User: The target is Skp, a periplasmic chaperone for outer membrane proteins, from Flavobacteriaceae.

Target sequence: MNLYKKFALTALIVLFATFQGASQEVAYVNSLVVINSMPETKVAQQQLDQFRQVLNQEYDSKVNAFQTKLAQAQQKASSGGYTVAQQKEVEATLGKEEQQLRDLETSSVKKIKDKENSLYQPIYNKANTAIADVAKASGFKIVLDSSAGIVLYAEASTDITQRVIDKLK

Starting minibinder: MSEEEKERRKKLLERLRELAKENGFSDEEAEEIVKEFEESLDKNPSDIFELKAAIVILAWAKFKRYINS

The two are predicted to dock like this:
Amino acid sequence: MNLYKKFALTALIVLFATFQGASQEVAYVNSLVVINSMPETKVAQQQLDQFRQVLNQEYDSKVNAFQTKLAQAQQKASSGGYTVAQQKEVEATLGKEEQQLRDLETSSVKKIKDKENSLYQPIYNKANTAIADVAKASGFKIVLDSSAGIVLYAEASTDITQRVIDKLK
Amino acid sequence: MSEEEKERRKKLLERLRELAKENGFSDEEAEEIVKEFEESLDKNPSDIFELKAAIVILAWAKFKRYINS
Repeated sequence: MNLYKKFALTALIVLFATFQGASQEVAYVNSLVVINSMPETKVAQQQLDQFRQVLNQEYDSKVNAFQTKLAQAQQKASSGGYTVAQQKEVEATLGKEEQQLRDLETSSVKKIKDKENSLYQPIYNKANTAIADVAKASGFKIVLDSSAGIVLYAEASTDITQRVIDKLK
Repeated sequence: MSEEEKERRKKLLERLRELAKENGFSDEEAEEIVKEFEESLDKNPSDIFELKAAIVILAWAKFKRYINS
């Protein structure tokens, strides 16, 4: 075998080795699919639904009481039961209650959002740990989230979604 | 959604429709407001708080107009 054939074979081996080492750095995961597969998500949703129901029942009770007060004040006013001063006082009192109910609506919605965030935080942490563990075990250096629909194309071999789900079992 | 929850929602939306008309909204405007809340509730159940707040606002506005007429 002449020297030229030895150089050509060596160059071909080096080319294959360098090409093989340039693949498989990036993985993709659908984080919403992972989160929704976890049994903790169902428990969190049930707890959030119960919390929302408690706040809703309290708010509903106060709204109903306020509407009753409005109806009673309107009936008394229609029968000539208020002086001008009394009418101003009842309007001021009920106006304050109206504002308190609007504030209670705002605070209730915020409490529900804060509760959702606190219930989901440990679920996100567990999913993120499993994603990192799968990526490290598979030799991936970066994992991109495909749940937002911004990934237009990815080979199935780069999708670690099912492996992450299996890791969390 | 349970039949009880569907019925409560229906009653709240009917109350909203009535109060909107009592506050001077046309039949078409009242139906549009009700439709927007129906669609919102299908997407986000917590919007039931906003529906009840709207009822409070409209009931209060009606009362103020009555007492100052």

Every structure and binding effect here is a model's prediction, with nothing measured.

Does Phe49→Leu in the binder bring about stronger binding than the starting design has?

Reply: No, predicted binding is about the same, so the starting design remains the running best. In the binder's third helix, Phe49 lies against target Leu55, Asn56, Tyr59, Ser108, Val109 and Ile112. Leucine loses Leu55 and Ile112, and binder Lys52 loses its hydrogen bond to target Asn56. A smaller hydrophobic side chain apparently covers enough of this patch.

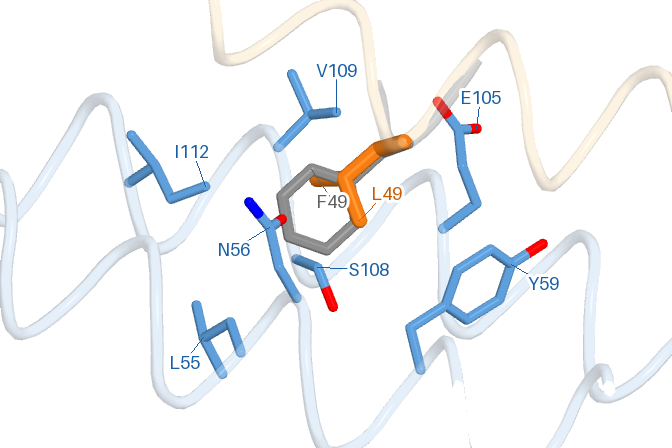
Phe49→Leu beside target Leu55, Tyr59, Val109 and Ile112, with the old side chain gray, the new one orange and target residues blue. Dashes in these pictures mark polar contacts in a single prediction; only those that persist from model to model count as bonds in the text.

User: What is the verdict on Ala53→Phe?

Reply: Strongly detrimental in the prediction, so it is dropped. Ala53, in the third helix, rests against target Glu105. With phenylalanine, the model cannot place the binder reliably, so there are no new contacts to interpret. The ring may be too large for the space.

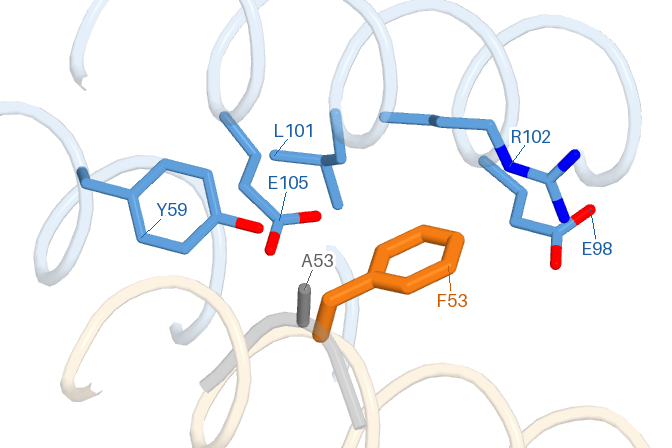
Ala53→Phe with target Tyr59, Arg102 and Glu105.

User: What consequence does Ile67→Asn have for binding?

Reply: Essentially none is predicted, and isoleucine stays. Near the binder's C-terminus, Ile67 touches target Gln87 and forms a backbone hydrogen bond with it. Asparagine keeps the bond but loses the packing, and binder Tyr66 leaves target Ser78. Those packing contacts seem to matter little.

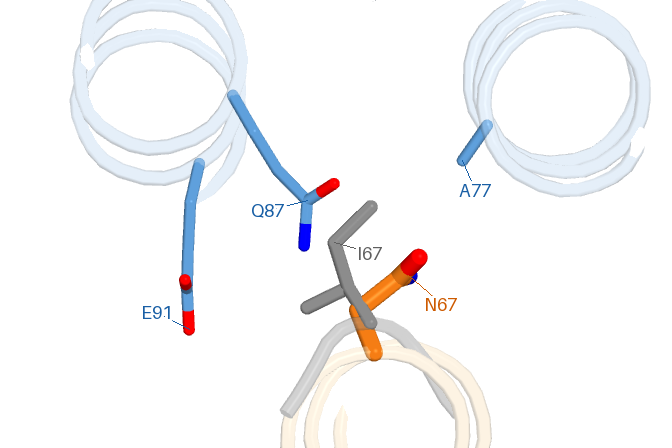
Ile67→Asn with target Ala77, Gln87 and Glu91.

User: If Lys52→Gly were the only difference from the running best, would binding remain the same?

Reply: No, it is predicted to increase, and this variant becomes the running best. Lys52, in the third helix, hydrogen-bonds to target Asn56, lies against Tyr59 and forms a salt bridge with Asp60. Glycine only grazes target Tyr59 and Val63.

Other contacts shift too. Binder Glu36 gains a salt bridge to target Arg102, though it also nears the like-charged Glu98, and binder Asn44 meets target Glu105. The binder's Ser46, Ala53 and Val56 lose contacts with target Arg52, Glu105 and Phe66, respectively. Removing the long side chain may let the binder settle in a way that outweighs these losses.

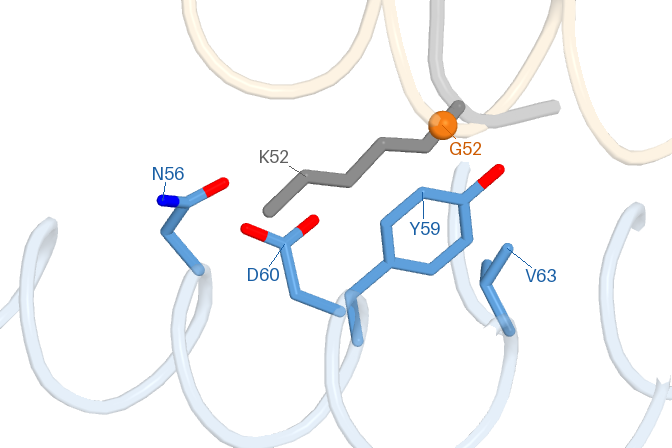
Lys52→Gly with target Asn56, Tyr59, Asp60 and Val63.

User: Is binding preserved in the Ile48→Tyr variant?

Reply: No, modelled binding is reduced, so Ile48 stays. Early in the third helix, both side chains lie against target Arg52 and Asn56, and the variant even adds a backbone hydrogen bond to Asn56. The contacts do not explain the decline.

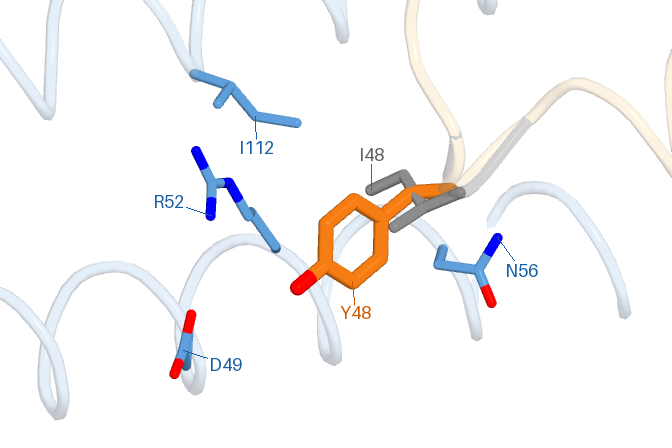
Ile48→Tyr with target Asp49, Arg52, Asn56 and Ile112.

User: Does Ile57→Trp bring about stronger binding than that of the running best?

Reply: No, predicted binding weakens sharply, and the mutation is discarded. Ile57, midway along the third helix, only brushes target Arg102. Tryptophan presses against that arginine, while binder Glu36 loses its salt bridge to it and binder Asn44 leaves target Glu105. The large ring probably disrupts these neighboring contacts.

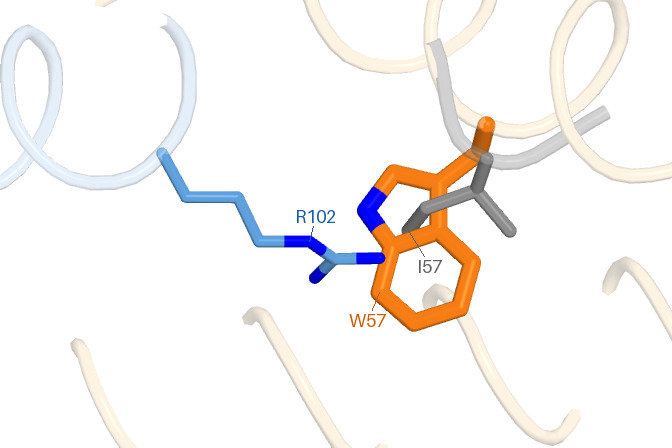
Ile57→Trp with target Arg102.

User: And the verdict on Asn44→Tyr?

Reply: Highly detrimental by the model's estimate, so Asn44 is kept. From the loop before the third helix, it nestles against target Glu105, Thr106 and Val109 and hydrogen-bonds to Thr106. The tyrosine variant yields no trustworthy arrangement of the complex. A compact polar side chain likely fits where a long aromatic one cannot.

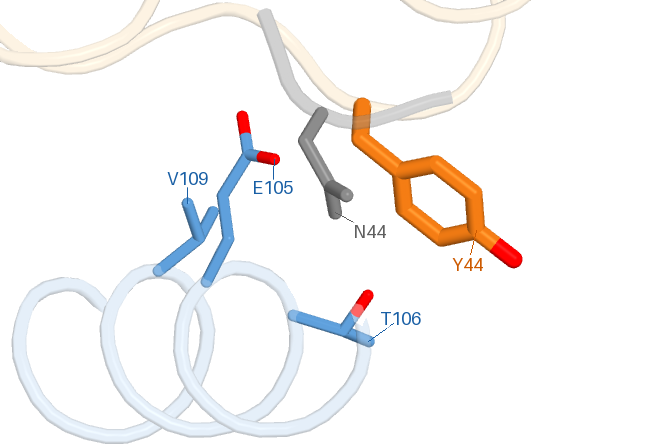
Asn44→Tyr, with the variant laid onto the earlier design's pose, beside target Glu105, Thr106 and Val109.

User: What does Ile55→Thr do to binding?

Reply: Binding is predicted to become stronger, making this the running best, with Lys52→Gly + Ile55→Thr. Both side chains at this third-helix position touch target Val63 and Gln67, and elsewhere binder Asp47 gains a salt bridge to target Arg52. Smaller and partly polar, threonine may suit a spot shared by a valine and a glutamine, though the unchanged local contacts leave the cause uncertain.

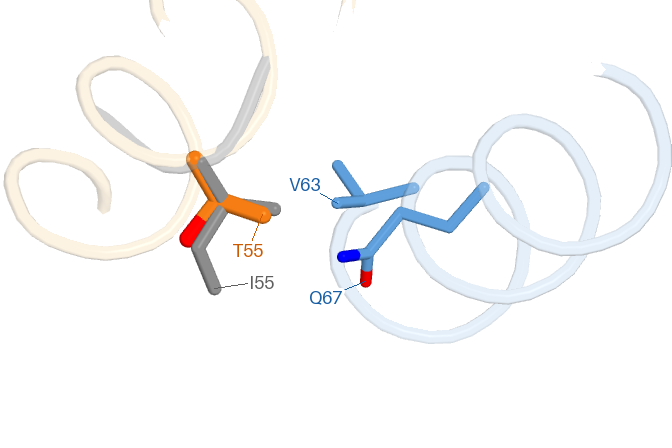
Ile55→Thr with target Val63 and Gln67.

User: If Ala53→Leu were the only change, would binding stay the same?

Reply: No, it is expected to decrease, so alanine stays. In the running best, position 53 has a backbone hydrogen bond with target Tyr59, which survives. Binder Ser40 and Ile57 gain contacts with target Arg102, as does binder Ile67 with target Gln87, but binder Asn44 leaves target Glu105. Together with the phenylalanine result, this suggests little room beyond a methyl group.

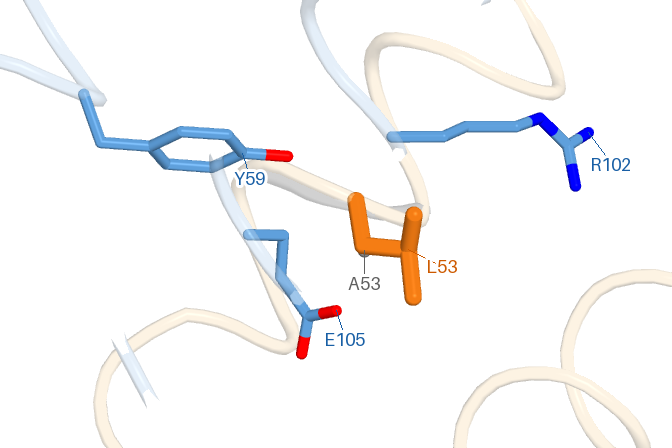
Ala53→Leu with target Tyr59, Arg102 and Glu105.

User: Does the Ile57→Tyr variant preserve binding?

Reply: No, computed binding is greatly reduced, and Ile57 remains. Like tryptophan, tyrosine leans on target Arg102, and again the binder loses the Glu36 salt bridge to that arginine and the Asn44 contact with target Glu105. New contacts from binder Ser46, Ile48 and Ile67 do not compensate. Both aromatic rings appear to crowd this part of the interface.

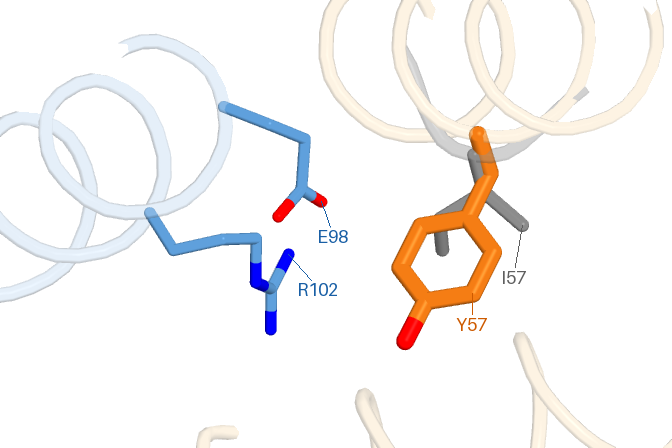
Ile57→Tyr with target Glu98 and Arg102.

User: Does Phe63→Tyr strengthen binding?

Reply: No, predicted binding roughly matches the running best, which keeps Phe63. Late in the third helix, this ring sits among target Leu70, Ala73, Gln74 and Leu94. Tyrosine trades Gln74 for Glu91 and adds a hydrogen bond to Gln87, while binder Ile67 also reaches target Glu91. The ring keeps its hydrophobic partners, and the hydroxyl seems to bring no net gain.

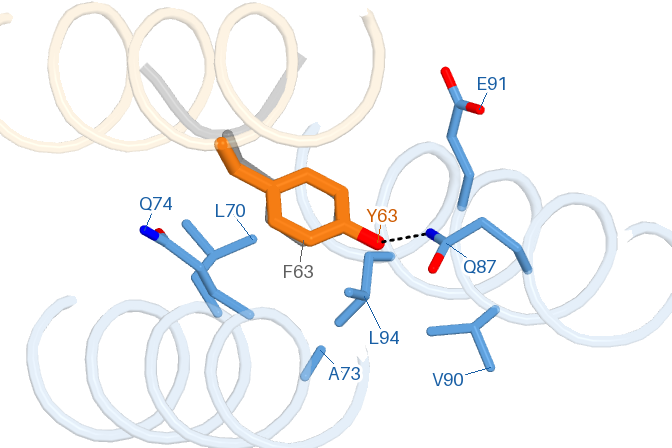
Phe63→Tyr with target Leu70, Ala73, Gln74, Gln87, Glu91 and Leu94.

User: What is the verdict on Ser46→Asp?

Reply: Beneficial in the prediction, so it joins the running best. In the loop before the third helix, Ser46 makes only a glancing contact with target Val109. Aspartate forms a salt bridge with target Arg52, while binder Lys43 and Ile48 gain contacts with target Thr106 and Gln53, respectively. Pairing opposite charges plausibly anchors the loop.

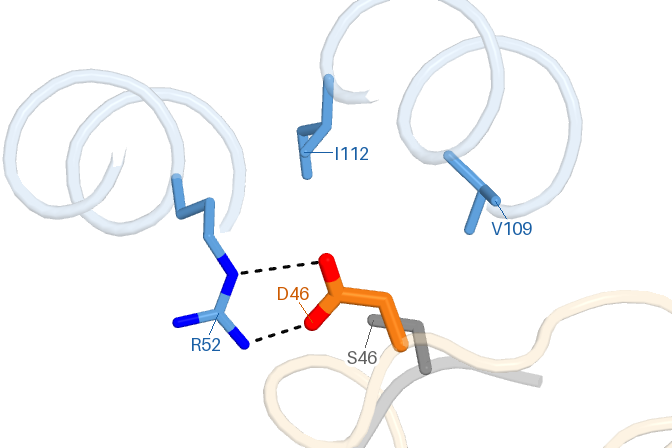
Ser46→Asp with target Arg52, Val109 and Ile112.

User: What consequence does Gly52→Ile have?

Reply: Modelled binding becomes weaker, so glycine stays. Gly52 just skims target Tyr59, Asp60 and Val63. With isoleucine, the binder docks differently and this residue meets target Phe66 and Leu70 instead. Since glycine fares better than both lysine and isoleucine, the favored arrangement probably needs minimal bulk here.

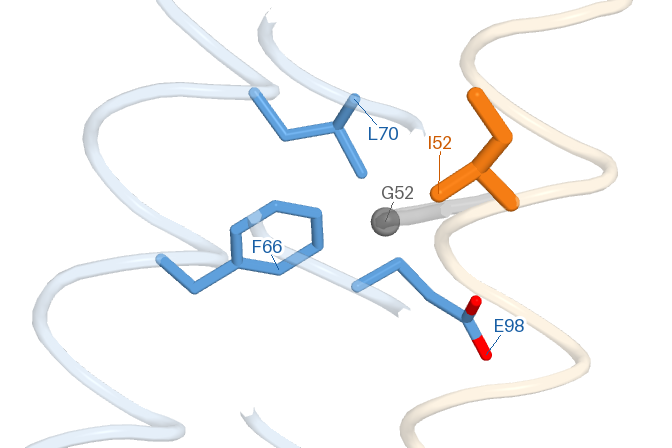
Gly52→Ile, with the old binder laid onto the new pose, beside target Phe66, Leu70 and Glu98.

User: If Glu36→Asp were the only difference, would binding remain the same?

Reply: Yes, it is predicted to stay about the same, and Glu36 is retained. From the second helix, both acids form a salt bridge with target Arg102. The shorter aspartate gives up packing against that arginine but also avoids the negative charge of target Glu98, and the two effects may cancel.

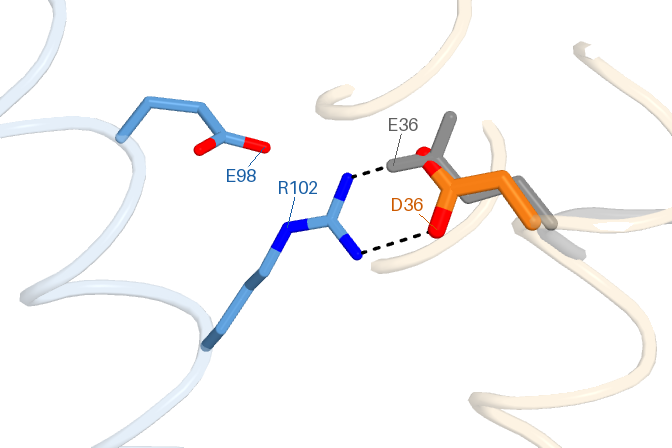
Glu36→Asp with target Glu98 and Arg102.

User: Is binding preserved with Phe63→Leu?

Reply: No, predicted binding falls steeply, so Phe63 stays. Leucine still touches target Leu70, Ala73 and Gln74 but misses Leu94. Binder Val56 also loses target Leu101, although binder Trp60 gains target Glu91. Phenylalanine and tyrosine both reach Leu94, suggesting that this site needs an aromatic ring's span.

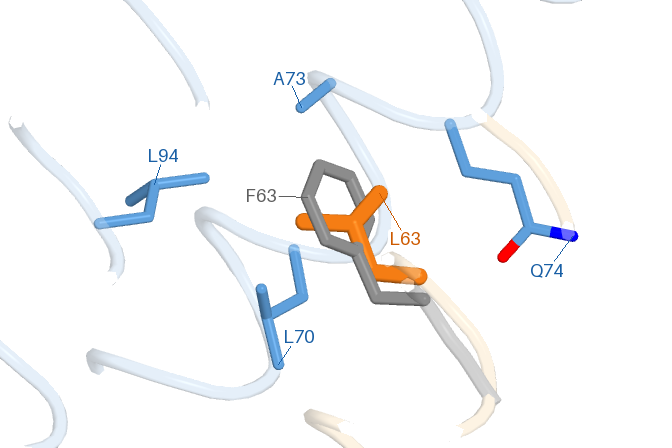
Phe63→Leu with target Leu70, Ala73, Gln74 and Leu94.

User: Does Asp46→Tyr bring about stronger binding?

Reply: No, binding weakens greatly in the prediction, and aspartate stays. Tyrosine gives up the salt bridge to target Arg52 and lies against Glu105 and Val109. Binder Ile48 gains target Ile112, but the binder's Glu36, Lys43 and Asn44 lose packing with target Arg102, Thr106 and Val109, respectively. The ring likely both removes a charge pair and unsettles the loop.

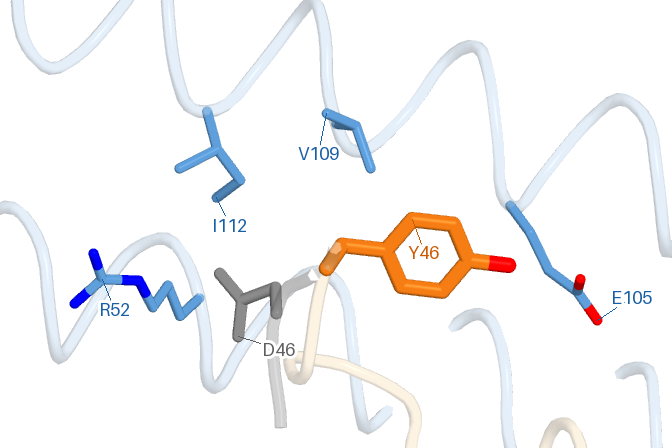
Asp46→Tyr with target Arg52, Glu105, Val109 and Ile112.

User: Which design is best overall?

Reply: The one with Ser46→Asp + Lys52→Gly + Ile55→Thr. It is predicted to bind far better than the starting design, and its interface is modelled with confidence.

Final sequence: MSEEEKERRKKLLERLRELAKENGFSDEEAEEIVKEFEESLDKNPDDIFELGAATVILAWAKFKRYINS

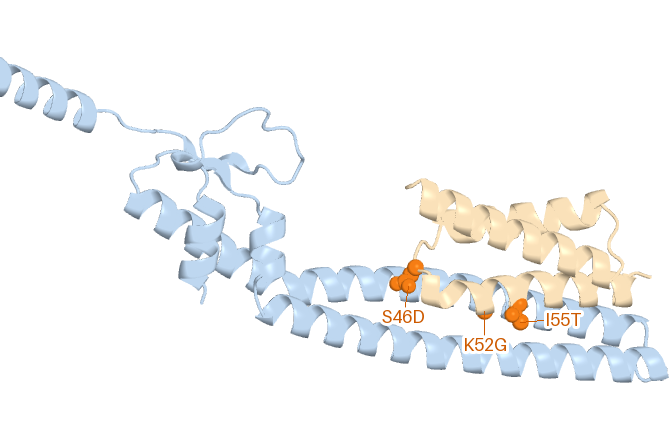
The final complex, with the target pale blue, the binder pale orange and the side chains that differ from the start as orange spheres.

User: What does this target want from a binder?

Reply: The predictions favor a helix that lays hydrophobic side chains along the target's helices. Binder position 63 needs an aromatic ring spanning target Leu70 and Leu94, whereas position 49, by target Tyr59 and Val109, accepts phenylalanine or leucine. Binder Val56 and Trp60 fill the stretch between them, though neither is varied here.

Around that core, the predictions favor acids facing the target's arginines: aspartate at binder position 46 for Arg52, and glutamate or aspartate at 36 for Arg102. They also favor compact binder residues, with Asn44 hydrogen-bonding to target Thr106, glycine at 52, alanine at 53 and threonine at 55. Position 67 tolerates isoleucine or asparagine.

The things to avoid in the binder are bulk at 52 and 53, leucine at 63, and large aromatic rings at 44, 46, 48 and 57. Several of these add contacts, yet all are predicted to weaken binding.